Nanobody substitutions against a Nitrosopumilus output domain-containing protein

The target is a Nitrosopumilus output domain-containing protein from Nitrososphaerota: MISDSQENIRKALISFVVERVLLDVGKLALDDVGDRLYKKYRCYFSDCYEHPEYLREILYEIFGDGYNSITAKIQKRLADLQEEKPIAGFLKVLCS

The starting binder is a nanobody, numbered sequentially along its chain: EVQLVESGGGLVQAGGSLRLSCVASGITYSIDAMAWYRQPPGNERDWVATIIYSNTYYADSVKGRFTVSRDNAKNTLYLQMNSLEPEDTATYYCWDFDHGIWGQGTLVTVSS

In silico complex, binder last:
């Protein structure tokens, strides 16, 4: 059984990594993804851990062919934690 | 180039205290999301503590005994370890989530 504190840390970590990868692309890209998450799904970056499919759809809409570059950067930052099933599950949906 | 260098490990008696440091060097950057892991001899690497901005998280086995903190002016992550037990014996590593890199580790040995 995974504790509630473990879930909270995964939410915070995923939010941080996603935001930092997008910020590296540009402030406008970060803001556009955030705005679309809120407008379409009423979600914030902290909700991406629980809804990787929302993030995937928004990233594809914005970046098209560049989508895989973005998700690869997210996957790299989480690579040493992929042995954790919840992290692996998040990445499987995000990168599909 | 970005590097993480841990230090402060050594031999300490059970019940003692030790403070580990992890210095981030290279191009100027912030250390906003960092973690400590440890690898006991002959075992897998275990999570110890994480700091993301101002929030801290701890493994149950160290909660109340260990404190993670950060000094952004020095680009240094700390792990204050109190009430050390022989089971805390391990090589301690820092991890940077922003850059996806590990440090090289510092050995902590707790004798009974």
């Amino acid at each position: 059984m995974i504790s509630d504190s473990q879930e909270n840390i995964r939410k915070a970590l995923i939010s941080f990594v996603v935001e930092r990868v997008l910020l590296d692309v540009g402030k406008l890209a970060l803001d556009d993804v955030g705005d679309r998450l809120y407008k379409k799904y009423r979600c914030y970056f902290s909700d991406c851990y629980e809804h990787p499919e929302y993030l995937r759809e928004i990233l594809y809409e914005i970046f098209g062919d560049g989508y895989n570059s973005i998700t690869a950067k997210i996957q790299k930052r989480l690579a040493d934690l992929q042995e954790e099933k919840p992290i692996a599950g998040f990445l499987k949906v995000l990168c599909s | 180039e970005v590097q993480l260098v841990e230090s402060g490990g050594g031999l300490v008696q059970a019940g003692g205290s030790l403070r580990l440091s992890c210095v981030a060097s290279g191009i100027t950057y912030s250390i906003d999301a960092m973690a400590w892991y440890r690898q006991p001899p002959g075992n897998e690497r275990d999570w110890v503590a994480t700091i993301i901005y101002s929030n801290t998280y701890y493994a149950d086995s160290v909660k109340g005994r260990f404190t993670v903190s950060r000094d952004n002016a020095k680009n240094t992550l700390y792990l204050q370890m109190n009430s050390l037990e022989p089971e805390d014996t391990a090589t301690y590593y820092c991890w940077d989530f922003d850059h996806g890199i590990w440090g090289q580790g510092t050995l902590v040995t707790v004798s009974s």

All structures and binding outcomes here are computed predictions rather than measurements.

1. Q: Binder Y53, in CDR2, rests against target F16. Is Y53G expected to enhance or reduce affinity?
A: It is expected to reduce it. No reliable binding pose emerges; removing the ring probably leaves F16 less covered.

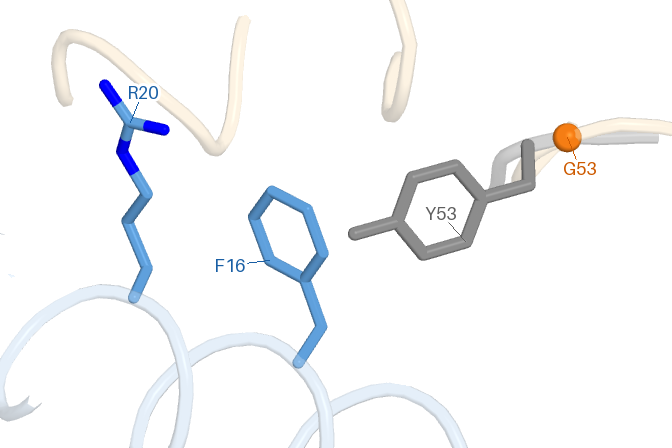
Y53G near F16 and R20, with the old side chain gray, the new one orange and target residues blue. In every panel, a dashed line is a polar contact in that particular model; some don't hold up in repeat predictions, and the text doesn't count them.

2. Q: Binder D32, in CDR1, touches target F16 and forms a salt bridge with target R20. Would D32K make a stronger or weaker candidate?
A: Weaker, by prediction. Its placement is uncertain, but lysine likely turns attraction to R20 into repulsion.

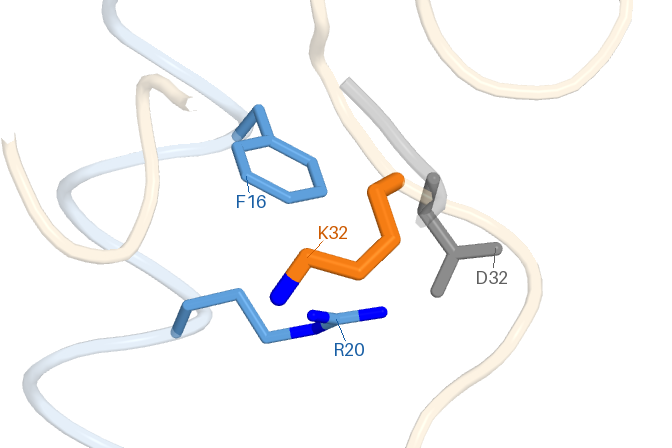
D32K laid onto the earlier design's pose, beside target F16 and R20.

3. Q: Claim: Y53R, replacing the binder ring against target F16, improves on the baseline. Agree or disagree?
A: Disagree; it is predicted to bind worse. The contacts are unresolved, though a positive charge may be unwelcome near target R20.

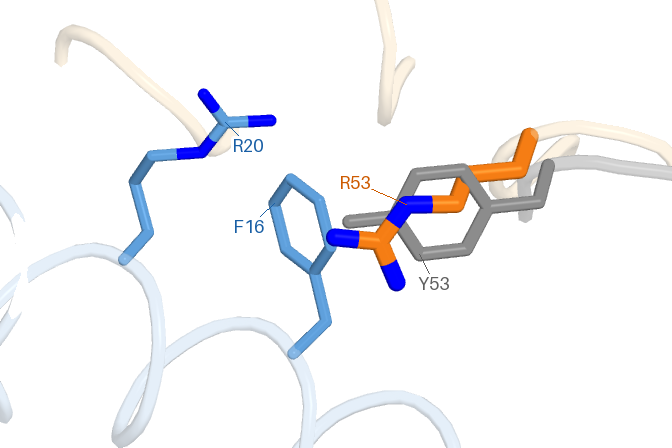
Y53R with target F16 and R20.

4. Q: Binder F97, in CDR3, contacts target L13 and L81. Does F97I make a better or worse binder?
A: A better one, as modelled, and it becomes the baseline. I97 keeps only L13. Binder W95 shifts from target D80 to L81, which binder Y37 releases; binder Y57 gains target A12, and binder D60 hydrogen-bonds to target S5. A smaller side chain may let the surfaces settle together.

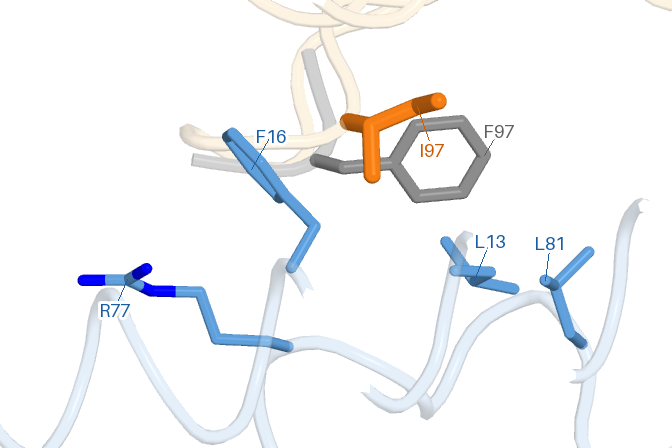
F97I among target L13, F16, R77 and L81.

5. Q: Binder Y53 touches target F16 and now hydrogen-bonds to R20, while binder Y58 grazes target S5. Is Y53R + Y58K expected to raise or lower affinity?
A: It is expected to lower it sharply, with no dependable pose. Y53R is already unfavorable alone, perhaps through repulsion from R20; the share of Y58K is unknown.

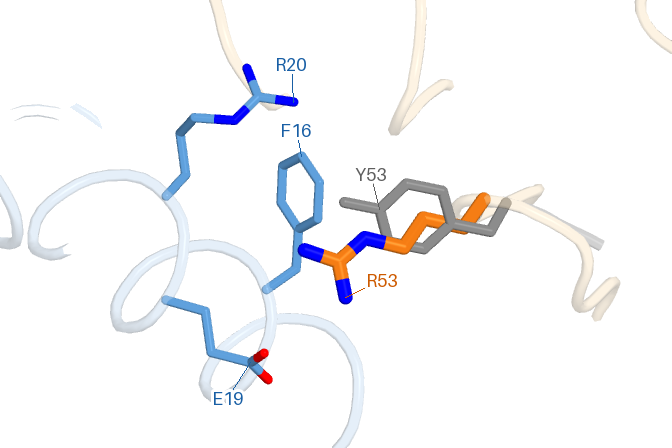
Y53R with target F16, E19 and R20.

6. Q: Binder Y29 and I31, in CDR1, make no consistent target contact. Would Y29D + I31S be a stronger or weaker candidate?
A: Stronger, the prediction suggests, and both substitutions join the baseline. Neither new residue holds a target contact, and binder D98 loses its packing against target R20 and its backbone hydrogen bond to target R77. The contacts do not explain the gain.

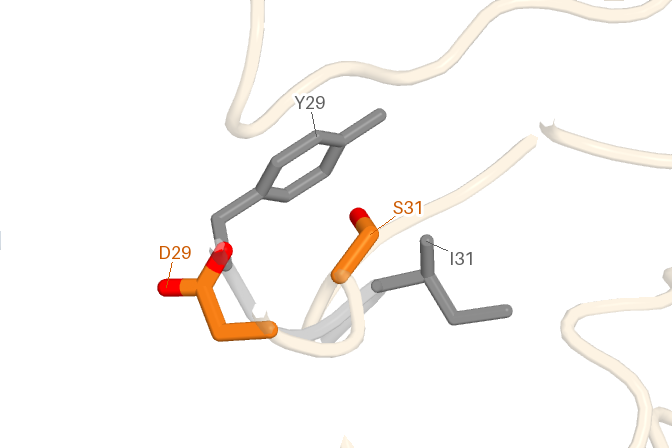
Y29D + I31S, with no target residue close enough to draw.

7. Q: Binder D32 meets target F16 and R20; binder Y57, in CDR2, lies against target I9 and A12. Claim: D32N + Y57H beats the baseline. Agree or disagree?
A: Disagree; predicted binding is far worse, and the pose is uncertain. Losing the salt bridge to R20, putting a smaller, more polar ring on a nonpolar patch, or both could be responsible.

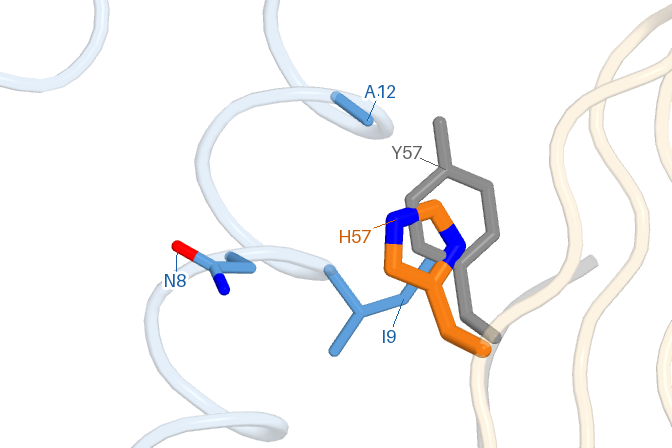
Y57H with target N8, I9 and A12.

8. Q: Binder I52, in CDR2, contacts target A12 and F16, and its neighbor Y53 contacts target F16 and R20. Does I52L + Y53E make a better or worse binder?
A: A much worse one, as computed. L52 keeps both contacts, and E53 still touches F16 but lacks the hydrogen bond to R20. Losing the tyrosine may matter, although this mutant cannot separate the two substitutions.

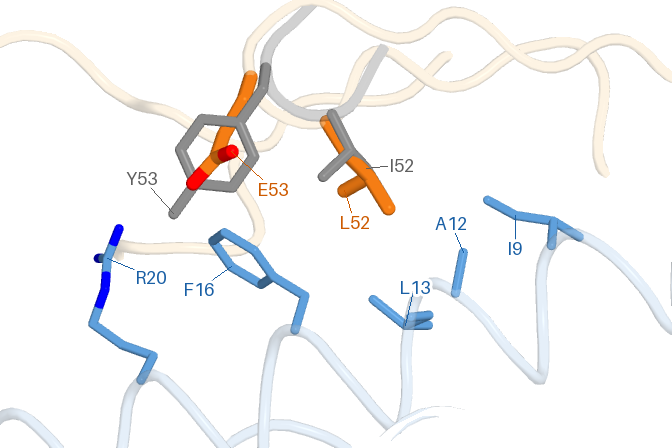
I52L + Y53E with target I9, A12, L13, F16 and R20.

9. Q: Binder I52 sits against target A12 and F16, and binder I97 against target L13. Is I52L + I97F expected to enhance or reduce affinity?
A: It is expected to reduce it greatly. No trustworthy pose results. Both positions stay hydrophobic, so shape or bulk is the likelier problem.

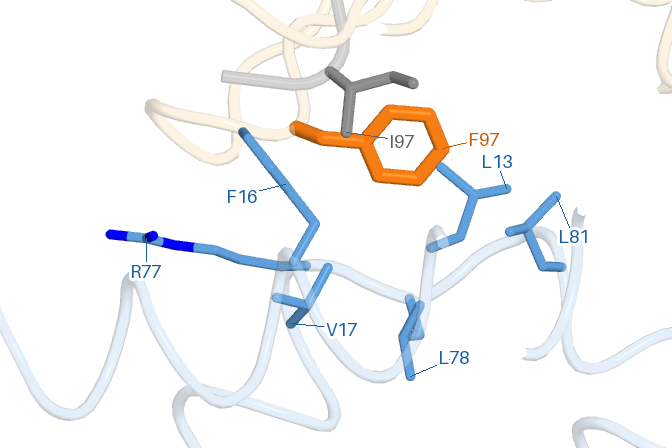
I97F with target L13, F16, V17, R77, L78 and L81.

10. Q: Binder Y57 covers target I9 and A12. Binder D98, in CDR3, touches target F16 and forms salt bridges with target R20 and R77. Would Y57W + D98Q be a stronger or weaker candidate?
A: Far weaker, by prediction, with its placement unresolved. Glutamine cannot form those salt bridges, and tryptophan may be too large; either could contribute.

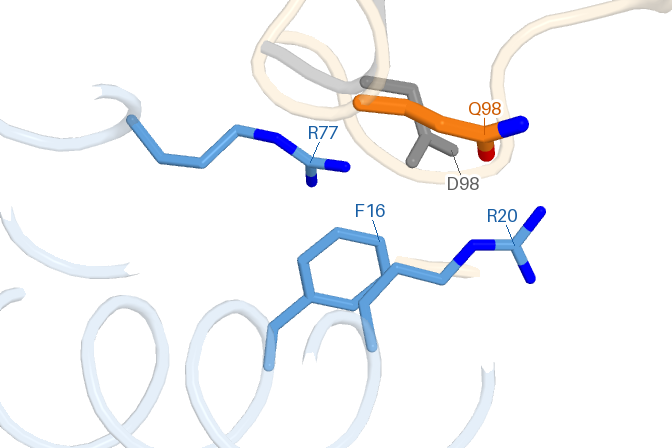
D98Q with target F16, R20 and R77.

11. Q: Claim: Y57N + D98Q, changing the same binder ring on target I9 and A12 and the same partner of both target arginines, improves binding. Agree or disagree?
A: Disagree; modelled binding is much worse, without a reliable pose. The mutant gives up both a ring and a charge, and their costs cannot be separated here.

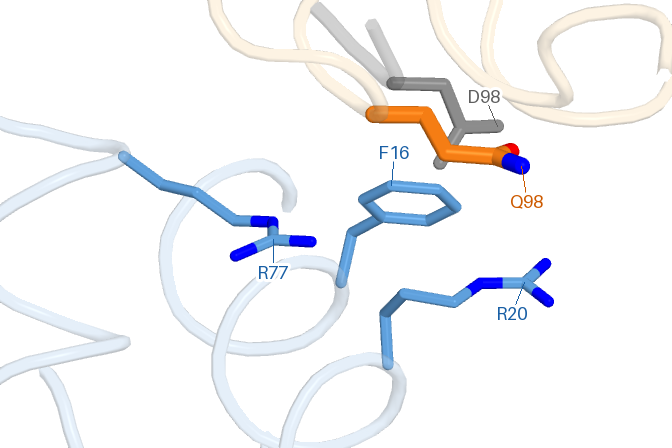
D98Q beside target F16, R20 and R77.

12. Q: Binder I52 contacts target A12 and F16. Does I52V make a better or worse binder?
A: A far worse one, as predicted. The contacts are uncertain, but valine is just one carbon smaller, suggesting that this stretch of target helix demands a close fit.

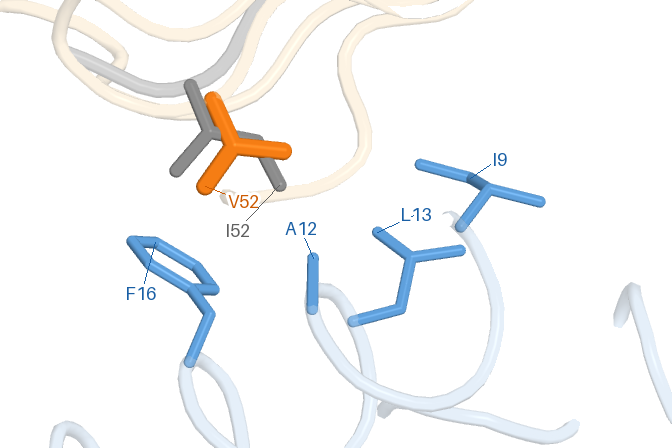
I52V with target I9, A12, L13 and F16.

13. Q: Binder T50, in CDR2, touches target I9. Is T50I expected to raise or lower affinity?
A: It is expected to lower it. I50 adds target L13, and binder W47 gains target L13, L81 and a backbone hydrogen bond to Q6. However, binder W47 and D60 lose target S5, and binder Y57 loses I9. The extra bulk may push its neighbors into a poorer arrangement.

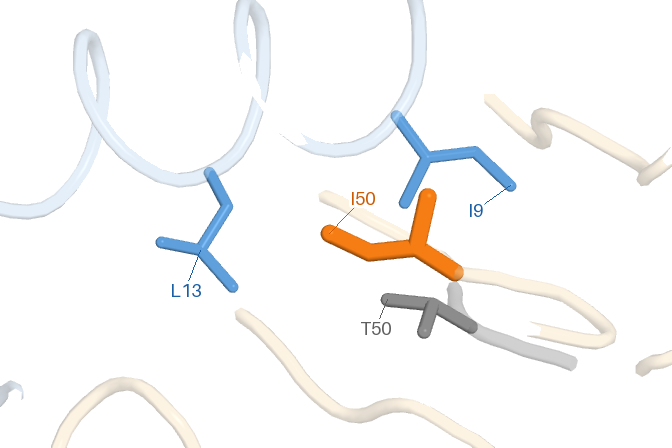
T50I with target I9 and L13.

14. Q: Binder I97 rests on target L13. Would I97F alone give a stronger or weaker candidate?
A: Much weaker, as computed. F97 regains target L81 and binder W95 regains target D80, but binder W47, D60 and K63 all lose target S5. The ring may tilt the binder away from that edge. It could also account for mutant 9 without I52L.

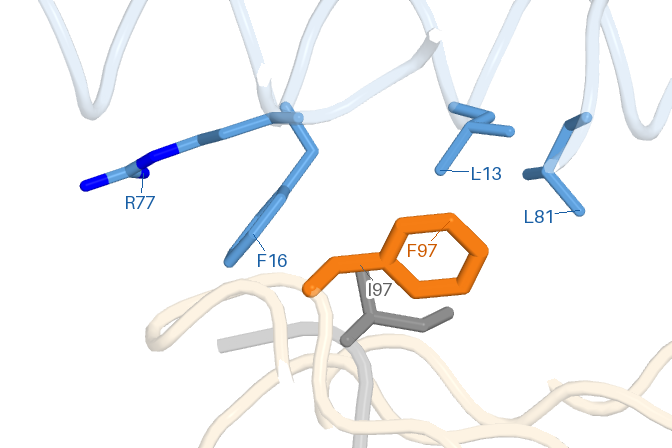
I97F with target L13, F16, R77 and L81.

15. Q: Binder Y57 lies over target I9 and A12. Claim: Y57N alone outperforms the baseline. Agree or disagree?
A: Disagree; it is predicted to bind far worse, with no settled pose. Short, polar asparagine probably cannot cover this nonpolar patch. Mutant 11 therefore says little about D98Q.

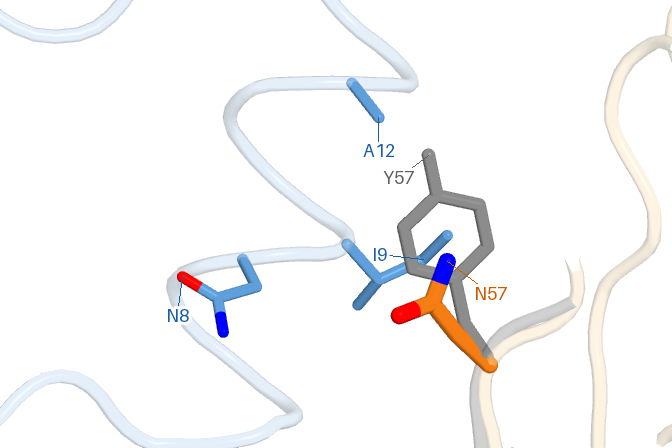
Y57N with target N8, I9 and A12.

16. Q: Binder I97 contacts target L13. Does I97D make a better or worse binder?
A: A much worse one, by prediction. Its placement is unclear, but burying a charge beside leucine is probably costly, even with target R77 nearby.

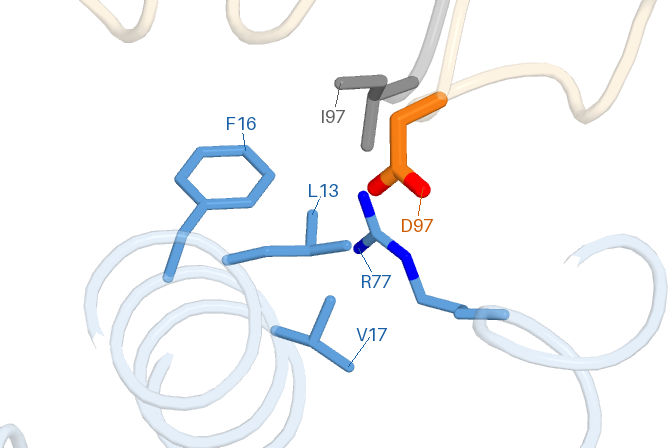
I97D with target L13, F16, V17 and R77.

17. Q: Is I97N, replacing that same binder isoleucine on target L13, expected to enhance or reduce affinity?
A: It is expected to enhance it, and this mutant becomes the baseline. N97 hydrogen-bonds to both the backbone and side chain of target R77, while binder W95 takes over L13. Unlike aspartate, asparagine is neutral and can donate hydrogen bonds, which may explain the difference.

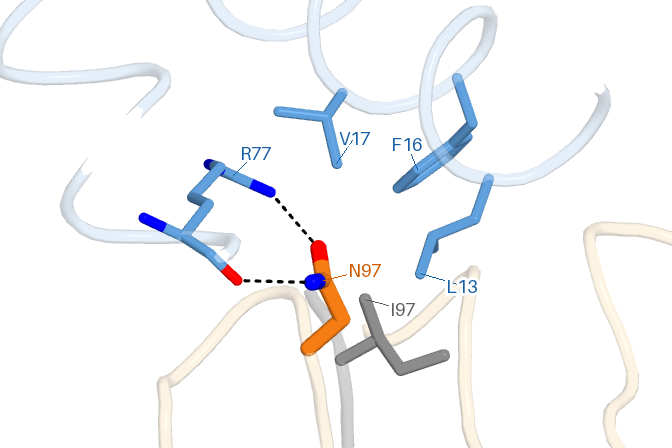
I97N with target L13, F16, V17 and R77.

18. Q: Binder D98 touches target F16 and pairs with target R20 and R77. Would D98V be a stronger or weaker candidate?
A: Weaker, as modelled. V98 keeps F16 but forfeits both salt bridges, the likely cause. Binder W95 gains a hydrogen bond to target D80, while binder R45 loses target D80 and E83, and binder Y53 loses its hydrogen bond to R20.

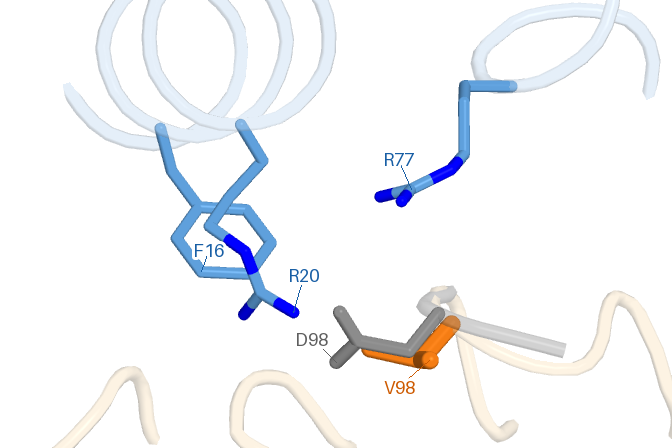
D98V with target F16, R20 and R77.

The best design is mutant 17, which carries Y29D + I31S + F97N relative to the start and is predicted to bind far better: EVQLVESGGGLVQAGGSLRLSCVASGITDSSDAMAWYRQPPGNERDWVATIIYSNTYYADSVKGRFTVSRDNAKNTLYLQMNSLEPEDTATYYCWDNDHGIWGQGTLVTVSS

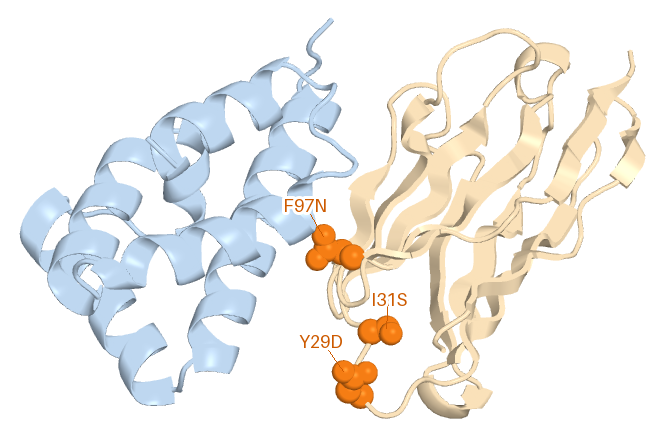
The final complex, with the target pale blue, the binder pale orange and side chains that differ from the start as orange spheres.

The predictions favor close-fitting nonpolar and aromatic side chains along the target helix bearing I9, A12, L13 and F16: isoleucine at binder position 52 and tyrosines at 53 and 57. They also favor acidic binder residues facing the target's arginines, D32 for R20 and D98 for both R20 and R77. At binder position 97, a small neutral amide reaching R77 does best, with binder W95 covering target L13 and L81. Binder D29 and S31 are favored as a pair, for unclear reasons.

The modelled interface also draws on the binder's framework, with W47, D60 and K63 at target S5, and R45 and W102 at the target loop around D80. The predictions argue against positive charge at binder positions 32 and 53, smaller side chains at 52, 53 and 57, isoleucine at 50, phenylalanine or aspartate at 97, and loss of the acid at 98.